The starting design is a 69-residue minibinder with three helices and a short tail. Its target is a surface-adhesin protein E-like domain-containing protein from Trinickia dinghuensis. All structures and binding effects here are computed estimates that would need confirming by experiment.

Target sequence: MCASREAVRILQVLRNLLVMMAVITSTSRAYGADWLLAYKDRDGQTDYDRATMVRTGSIVKVWTRTDFMPPKRVAGFRELIGRMVTREIVDCSSRTPATGQETLFDGHLQAVFTWDGDPVFREVSPDSNGAALVMLMCD

Starting binder sequence: MSKEEVIEYFREAKDRVDELNKEEDEELLEELVSILDSAPPEFKEAYRKELQKVAVKILRKQRDNSNLQ

A model of the two together, with the target as the first chain:
């Protein structure tokens, strides 16, 4: 059976897709997220993304991801909230965090709300999740 | 609802949202969410978004102030 123009074209597309899939899987951790555990509590788990962490002087900027286990009822939302992705900004000279952009996801990881935040550096309680983040970023 | 009544509703709603942002009071948030459906239609979505911002601030504060497991 002779290979047609359509068969050659299909094979070329499949080869290119397989190469793109292989490149994505082999390098996605280096360019994408690298989630490491920050802390756990009774409501779930929070990770930080080491791959996009930025240090400029005493300021550390990092993405965190909180997974609620189980998804959580939050006032003002019809959906249960399963994940919160938060831009954290930590001033290591004062050891205070501030929060930038936040995105909330439902229990099926569909984004349901995003806002740019209102970053204000705030004190954190000793032995709190906030203090754990400051230790991870600054120490 | 007259034009004057709509304007006064917007002023009162803004004052309540400003109070909510200062206090971050979960009971006040739940109260304002419970009356959201009675808001004028042209205001409802913006009001929902403002209440949702405060809800997220409260959620994050609760997360950050929890103790380690």
């Amino acid at each position: 059976m002779c290979a047609s123009r359509e068969a050659v074209r299909i094979l070329q597309v499949l080869r290119n897709l397989l190469v793109m899939m292989a490149v994505i899987t082999s390098t996605s951790r280096a360019y994408g997220a690298d989630w490491l555990l920050a802390y756990k509590d009774r409501d779930g788990q929070t990770d930080y993304d080491r791959a996009t962490m930025v240090r400029t002087g005493s300021i550390v900027k990092v993405w965190t991801r909180t997974d609620f286990m189980p998804p959580k009822r939050v006032a003002g939302f019809r959906e249960l909230i399963g994940r919160m992705v938060t831009r954290e900004i930590v001033d290591c000279s004062s050891r205070t965090p501030a929060t930038g952009q936040e995105t909330l996801f439902d229990g099926h990881l569909q984004a349901v709300f995003t806002w740019d935040g209102d970053p204000v550096f705030r004190e954190v309680s000793p032995d709190s999740n906030g203090a754990a983040l400051v230790m991870l970023m600054c120490d | 609802m007259s034009k004057e009544e709509v304007i006064e509703y917007f002023r009162e709603a803004k004052d309540r949202v400003d109070e909510l942002n200062k206090e971050e009071d979960e009971e006040l948030l739940e109260e304002l969410v419970s009356i959201l459906d009675s808001a004028p239609p042209e205001f409802k979505e913006a009001y929902r978004k403002e209440l949702q911002k405060v809800a997220v601030k409260i959620l994050r504060k609760q997360r950050d102030n929890s103790n380690l497991q």

The binder's third helix lies across the target's strands. At one end, binder Q52 hydrogen-bonds to the backbone of target G76, while V56 rests against target F77, L104 and F113. Further along, binder R60 and R63 form salt bridges with target E102 and E88, respectively. The tail lies beside target Y39, K40, D41 and N129. Each variant is compared with the parent sequence, meaning the best design up to that point.

## Variant 1: R60->Y, R63->K

The variant with R60->Y and R63->K is predicted to be about as good a binder as the parent sequence. Y60 gives up the salt bridge with target E102 but hydrogen-bonds to target E88 and R122. K63 keeps the bridge to target E88 while losing hydrogen bonds to Y39 and T66. These gains and losses may roughly cancel.

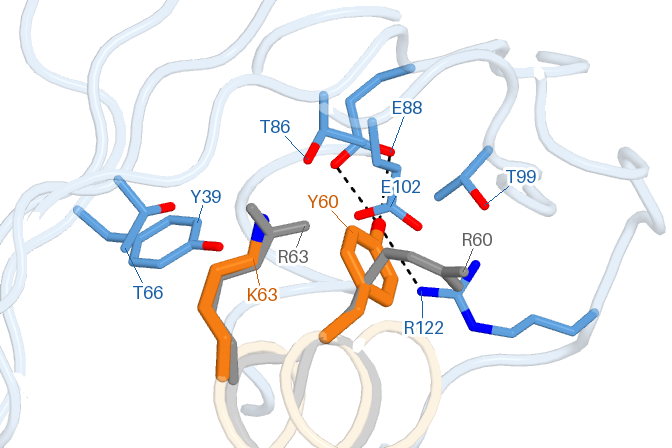
R63->K and R60->Y near target Y39, T66, E88, E102 and R122, with old side chains in gray, new ones in orange and target residues in blue. Each close-up shows one of several predicted models, with close polar atoms joined by dashes; a bond that most other predictions lack is treated as absent in the text.

## Variant 2: A55->F, L68->K

After A55->F and L68->K, the binder is predicted to bind more loosely. F55 reaches target V74 and A75, which alanine only grazed, but binder L29 and V33 lose contact with the same loop. In the tail, K68 keeps target Y39 and loses N129 and A132. Either a ring that displaces its neighbours or a charge replacing leucine could be responsible.

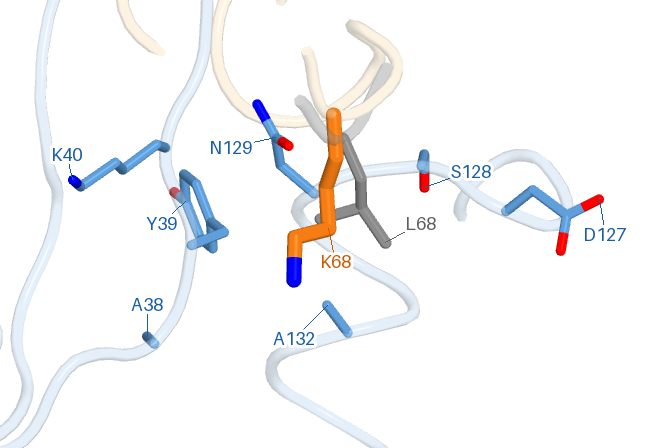
L68->K near target Y39, N129 and A132.

## Variant 3: Q52->I, D64->H

Carrying Q52->I and D64->H, the binder is predicted to bind far worse than the parent sequence. I52 still meets target F77 and F113, but its hydrocarbon side chain cannot hydrogen-bond to the backbone of G76. H64 replaces a like-charge approach to target E88 with a hydrogen bond, which looks favorable. The bond lost at position 52 is therefore the likelier cost.

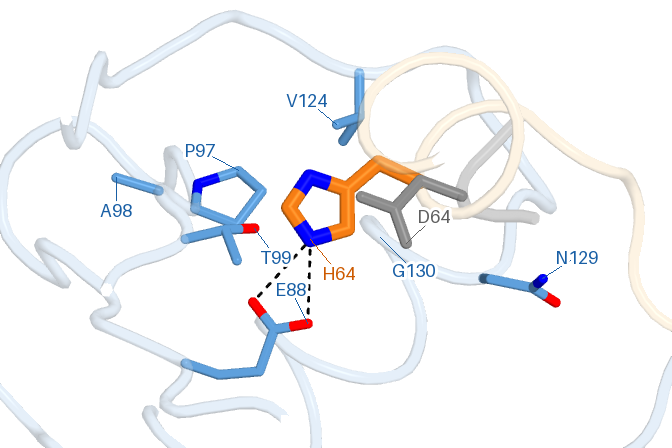
D64->H near target E88, P97, A98 and G130.

## Variant 4: L59->N, R63->K

The L59->N, R63->K variant is a worse binder than the parent sequence in the prediction. L59 sits among target F68, K72, V74 and M84, whereas the polar N59 makes only a hydrogen bond to K72. K63 loses the salt bridge with target E88. Since R63->K was tolerated in variant 1, the missing hydrophobic contact at 59 probably matters more.

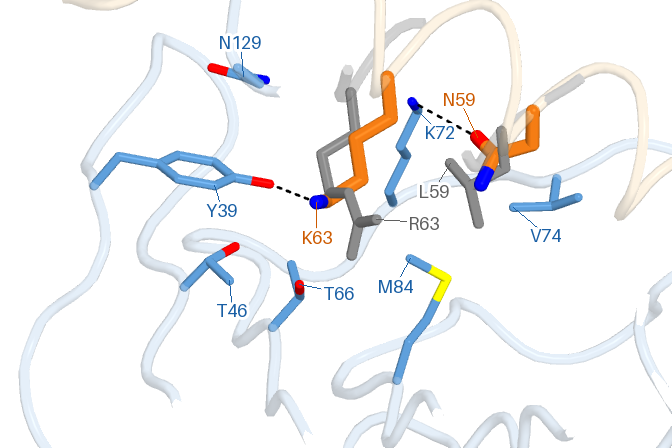
R63->K and L59->N near target Y39, T66, K72, V74 and M84.

## Variant 5: D18->P, K49->L

After D18->P and K49->L, the binder is expected to bind much more tightly, and this becomes the parent sequence. The substituted residues' own contacts do not explain the gain: position 18, in the first helix, has no lasting contact before or after, and position 49 only brushes target F113 in both forms.

Elsewhere, binder K14 now meets target W115, R48 hydrogen-bonds to the backbone of target G76, and L51 reaches target A75, while a few other contacts fade. The helices may be settling differently, but neither substitution can be credited alone.

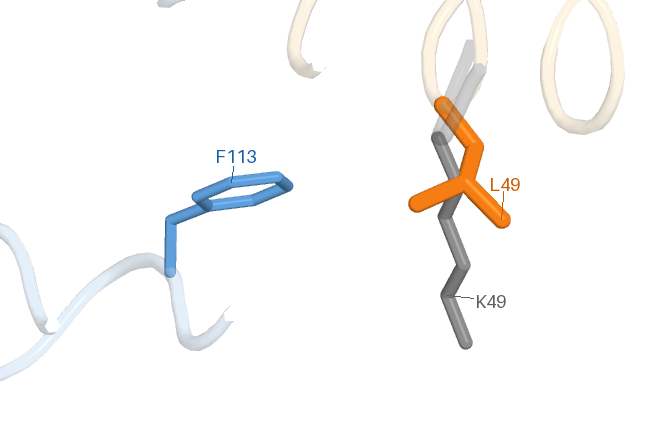
K49->L beside target F113.

## Variant 6: L29->I, L51->N, V56->N

Carrying L29->I, L51->N and V56->N, the binder is expected to bind far worse than the parent sequence. Its placement on the target changes. I29 moves from target A75 to R78, and N51 leaves A75 and G76 for F77 and F113. Of the target patch that V56 touches (F77, L104, F113 and W115), N56 retains only W115. Polar amides probably suit this hydrophobic surface poorly.

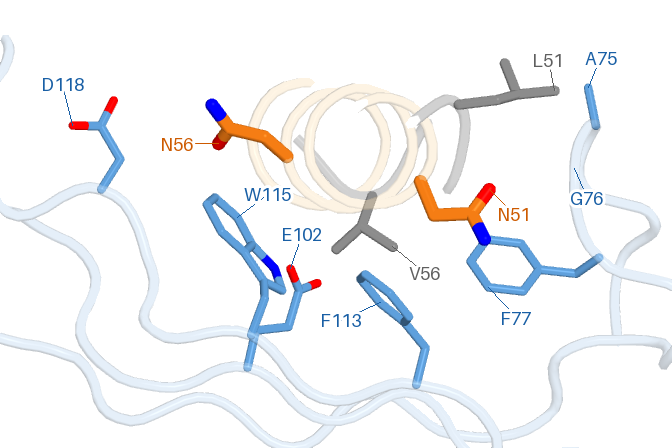
V56->N and L51->N near target A75, G76, F77, F113 and W115.

## Variant 7: L49->V, A55->E, L68->K

The variant with L49->V, A55->E and L68->K is computed to be a far worse binder than the parent sequence. V49 is as marginal to target F113 as leucine was. E55 hydrogen-bonds to the backbone of target A75, but binder L29, R48 and L51 lose contacts with that loop. K68 loses a backbone bond to target D127. As in variant 2, a larger residue at 55 and a charge at 68 come together, so their effects cannot be separated.

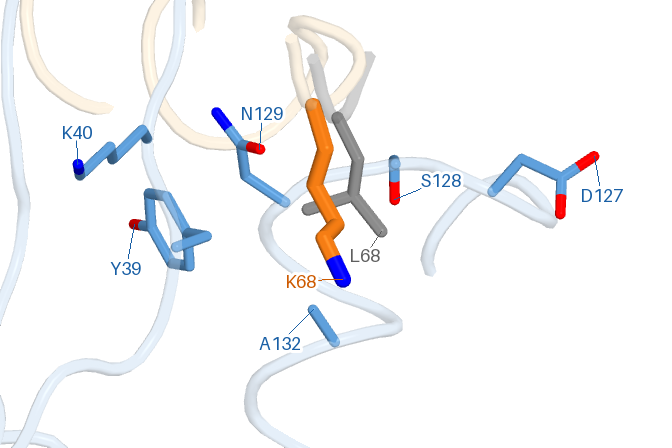
L68->K near target Y39, D127 and A132.

## Variant 8: V33->I, K53->R, L68->D

After V33->I, K53->R and L68->D, predicted binding is much looser. I33 has no lasting target contact, and R53 lies against target W115 just as lysine did. D68 leaves target Y39, A132 and D127 for a salt bridge with R42. That ion pair may be a poor exchange for leucine's hydrophobic seat, though binder K14, R48 and L51 also lose contacts.

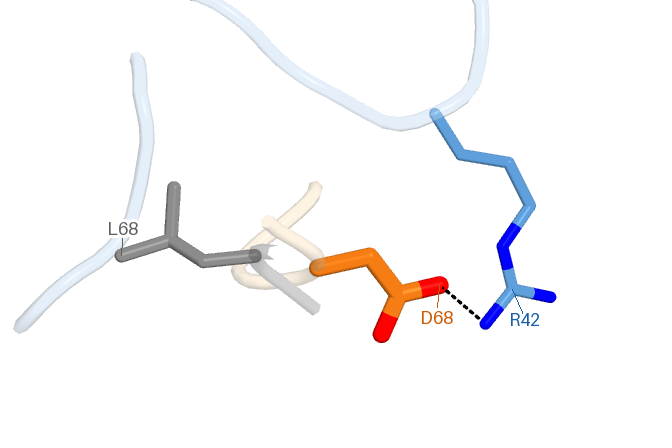
L68->D beside target R42, with the old binder laid onto the new pose.

## Variant 9: V56->F, Q69->M

Carrying V56->F and Q69->M, the binder is predicted to bind worse than the parent sequence. M69 preserves the tail's contacts with target K40 and D41. F56 gains target M84 and E102 but loses F77, and nearby binder L59 loses target F68 and M84. The ring may be too bulky to let the helix sit as it does with valine.

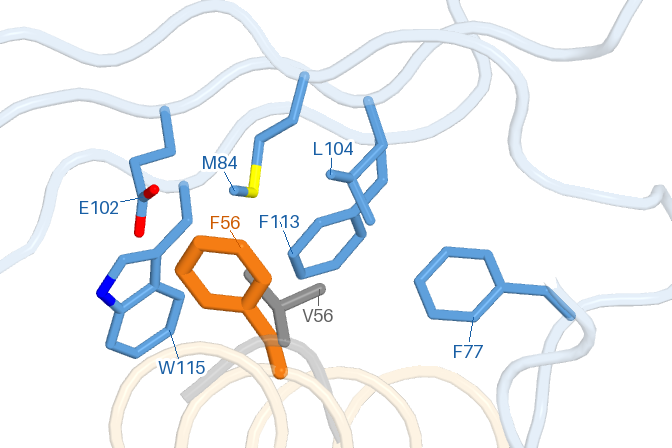
V56->F among target F77, M84, E102, L104, F113 and W115.

## Variant 10: V33->M, R48->Y

The V33->M, R48->Y variant is a worse binder than the parent sequence, according to the prediction. M33 makes no lasting contact. Y48 keeps a hydrogen bond to the backbone of target G76 and ends the like-charge approach to R78. However, binder L51, Q52 and A55 lose contacts with target A75 or G76, suggesting a poorer fit around this loop.

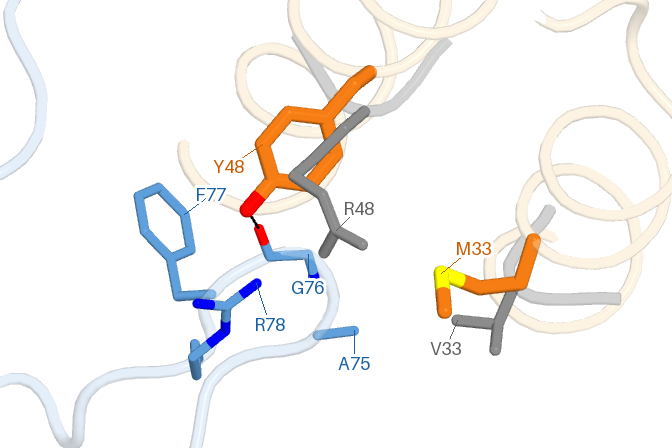
R48->Y and V33->M near target A75, G76 and R78.

## Variant 11: A55->S, R60->K, D64->A

After A55->S, R60->K and D64->A, the binder is expected to bind about as before, and the parent sequence stays. S55 remains small and adds a hydrogen bond to the backbone of target A75. K60 pairs with target E88 instead of E102. A64 loses both a salt bridge with target R122 and a like-charge approach to E88, while keeping a backbone bond to G130. These exchanges may offset one another.

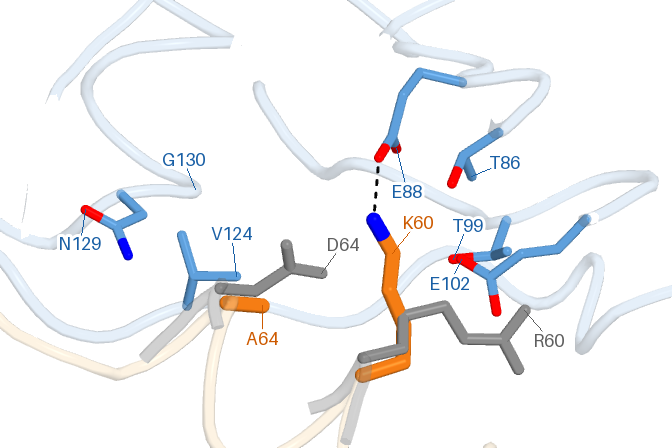
D64->A and R60->K near target E88, T99, E102 and G130.

## Variant 12: V33->T, R60->H, N65->D

Carrying V33->T, R60->H and N65->D, the binder is predicted to bind better, and it replaces the parent sequence. H60 turns the salt bridge with target E102 into a hydrogen bond, keeps T99 and adds M84 and T86. D65 forms a salt bridge with target R122, where asparagine only skimmed S128. T33 has no lasting contact.

The ring's broader contact and the new charge pair are both plausible contributors, although binder R63 loses its hydrogen bonds to target Y39 and T66.

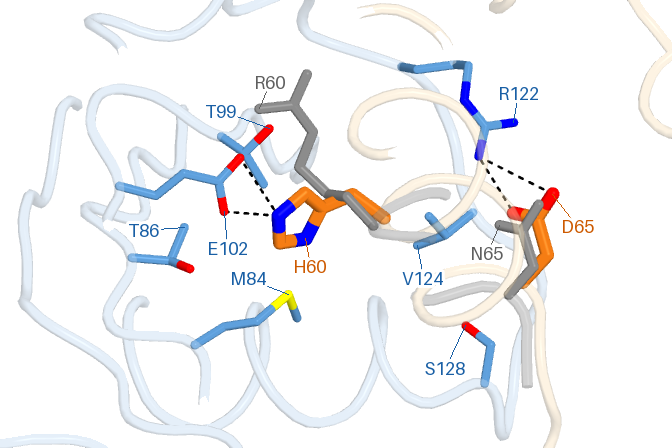
R60->H and N65->D near target M84, T86, T99, E102 and R122.

## Variant 13: V6->T, E45->P, D64->A

The variant with V6->T, E45->P and D64->A is expected to be about as good a binder as the parent sequence. Position 6 stays clear of the target. P45 drops a salt bridge with target R78, suggesting that this pair contributes little. A64 retains the backbone bond to target G130, which needs no particular side chain.

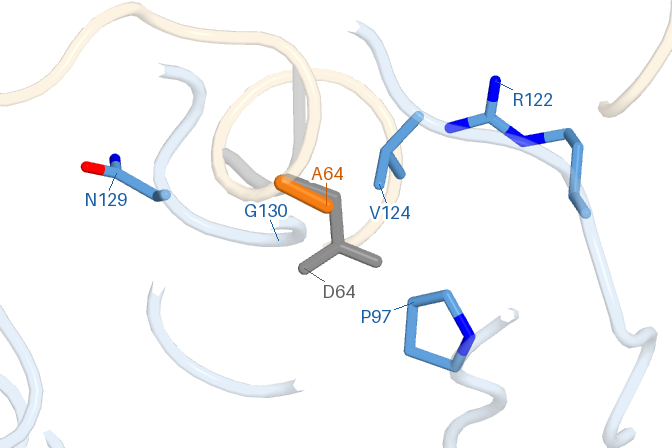
D64->A near target N129 and G130.

## Variant 14: P18->L, K22->R, A55->V

After P18->L, K22->R and A55->V, the binder is predicted to bind more loosely. L18 makes fuller contact with target V120 and R122 than proline did, and position 22 remains off the interface. V55 still touches target A75, but binder L51 and Q52 lose target A75 and G76, respectively. The branched valine may crowd that loop, or removing proline may alter the first helix.

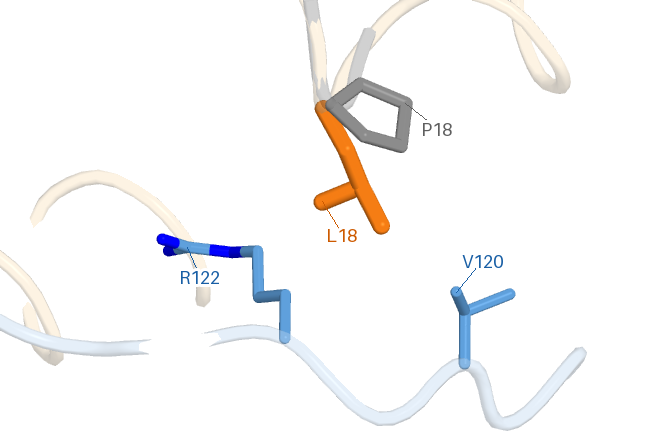
P18->L beside target V120 and R122.

## Variant 15: K22->D, L49->F, Q52->L

Carrying K22->D, L49->F and Q52->L, the binder is computed to bind worse than the parent sequence. D22 makes no lasting contact, and F49 meets target F113 as leucine did. L52 stays against target G76, F77 and F113 but lacks the hydrogen bond to G76, and binder L51 loses its hold on that loop. As in variant 3, hydrophobic contact seems not to replace glutamine's amide.

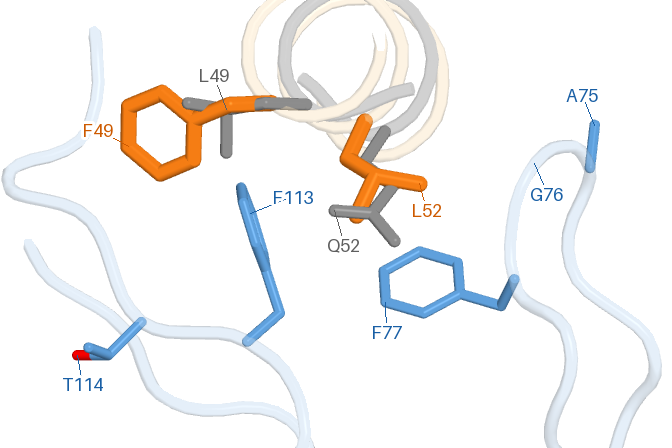
Q52->L and L49->F near target G76, F77 and F113.

## Variant 16: D15->N, K22->L

The D15->N, K22->L variant is predicted to be about as good a binder as the parent sequence. N15 removes a negative charge close to target D118 and only grazes that residue, while L22 stays off the interface. The repulsion was probably minor.

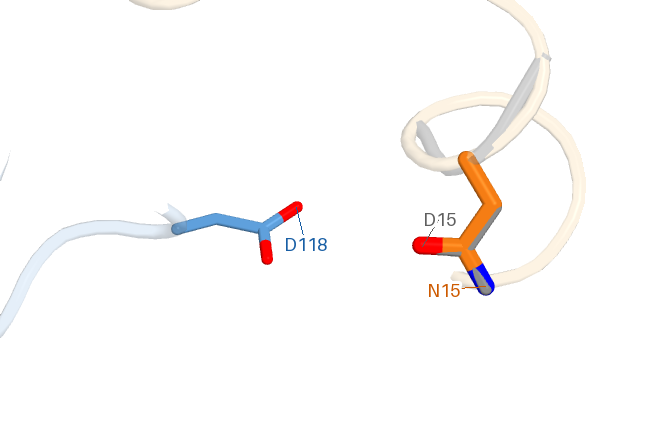
D15->N beside target D118.

## Variant 17: R63->H, D64->H

After R63->H and D64->H, the binder is expected to bind much as before. H63 loses arginine's salt bridge with target D41, but hydrogen-bonds to Y39 as well as T46 and keeps the backbone bond to N129. H64 adds a hydrogen bond to target E88 and contacts with P97 and A98. Its acceptance here strengthens the inference that Q52->I caused the loss in variant 3.

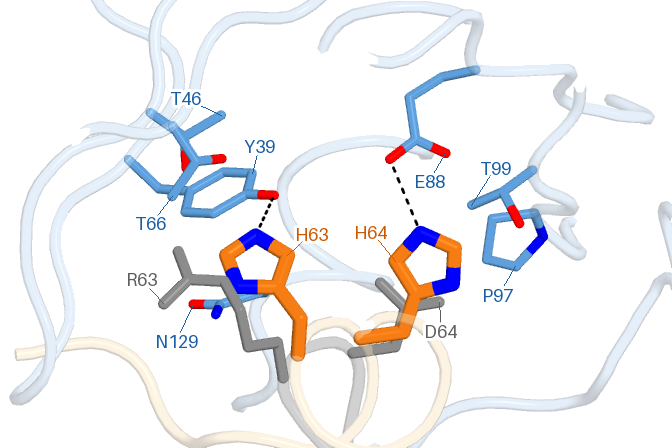
R63->H and D64->H near target Y39, T46, E88, P97 and N129.

## Variant 18: E45->P, D64->A, N67->T

Carrying E45->P, D64->A and N67->T, the binder is predicted to bind like the parent sequence. P45 again gives up the salt bridge with target R78, and A64 makes backbone bonds to target N129 and G130. T67, like asparagine, only skims target D127, S128 and N129. None of the replaced side chains appears essential.

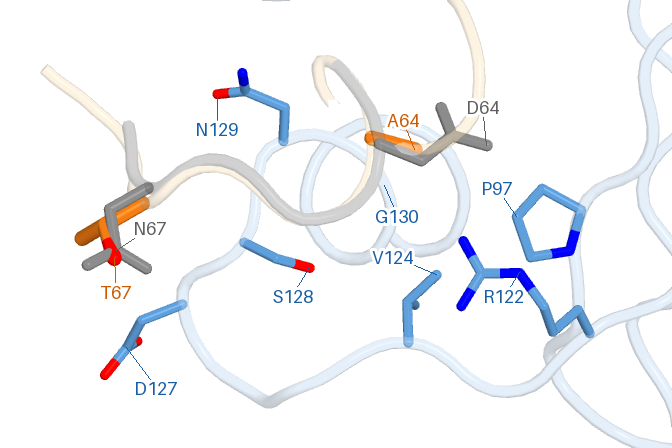
D64->A and N67->T near target D127, S128, N129 and G130.

## The resulting design and what the target favors

The best design is variant 12, which carries D18->P, K49->L, V33->T, R60->H and N65->D. It is predicted to bind far better than the starting design, with a confidently modelled interface.

Final binder sequence: MSKEEVIEYFREAKDRVPELNKEEDEELLEELTSILDSAPPEFKEAYRLELQKVAVKILHKQRDDSNLQ

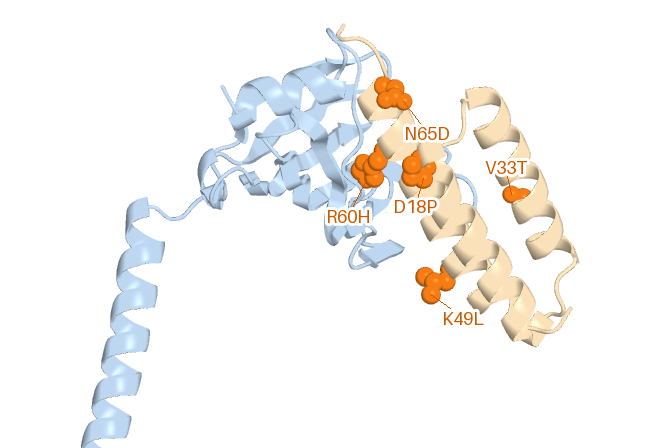
The whole final complex, with the target in pale blue, the binder in pale orange and side chains that differ from the start as orange spheres.

Because substitutions always came in groups, preferences at single positions remain inferences. The predictions favor a third helix fitted closely to the target's A75 and G76 loop and its hydrophobic strand surface. That means glutamine at binder position 52 to hydrogen-bond to target G76, a small alanine or serine at 55, and valine at 56 against target F77, F113 and W115. Leucines are favored at binder 51 beside target A75, at 59 beside target M84, and at 68 between target Y39 and A132.

They also favor keeping P18 with L49 and retaining R48 near target G76. H60 beside target E102 and D65 opposite target R122 are favored together with T33. Binder positions 63 and 64 accept several side chains while keeping backbone bonds to target N129 or G130, and the charges at 15 and 45 seem dispensable.

The predictions argue against purely hydrophobic residues at binder 52, anything larger than serine at 55, a bulky ring at 56, asparagine at 51, 56 or 59, and a charge at 68.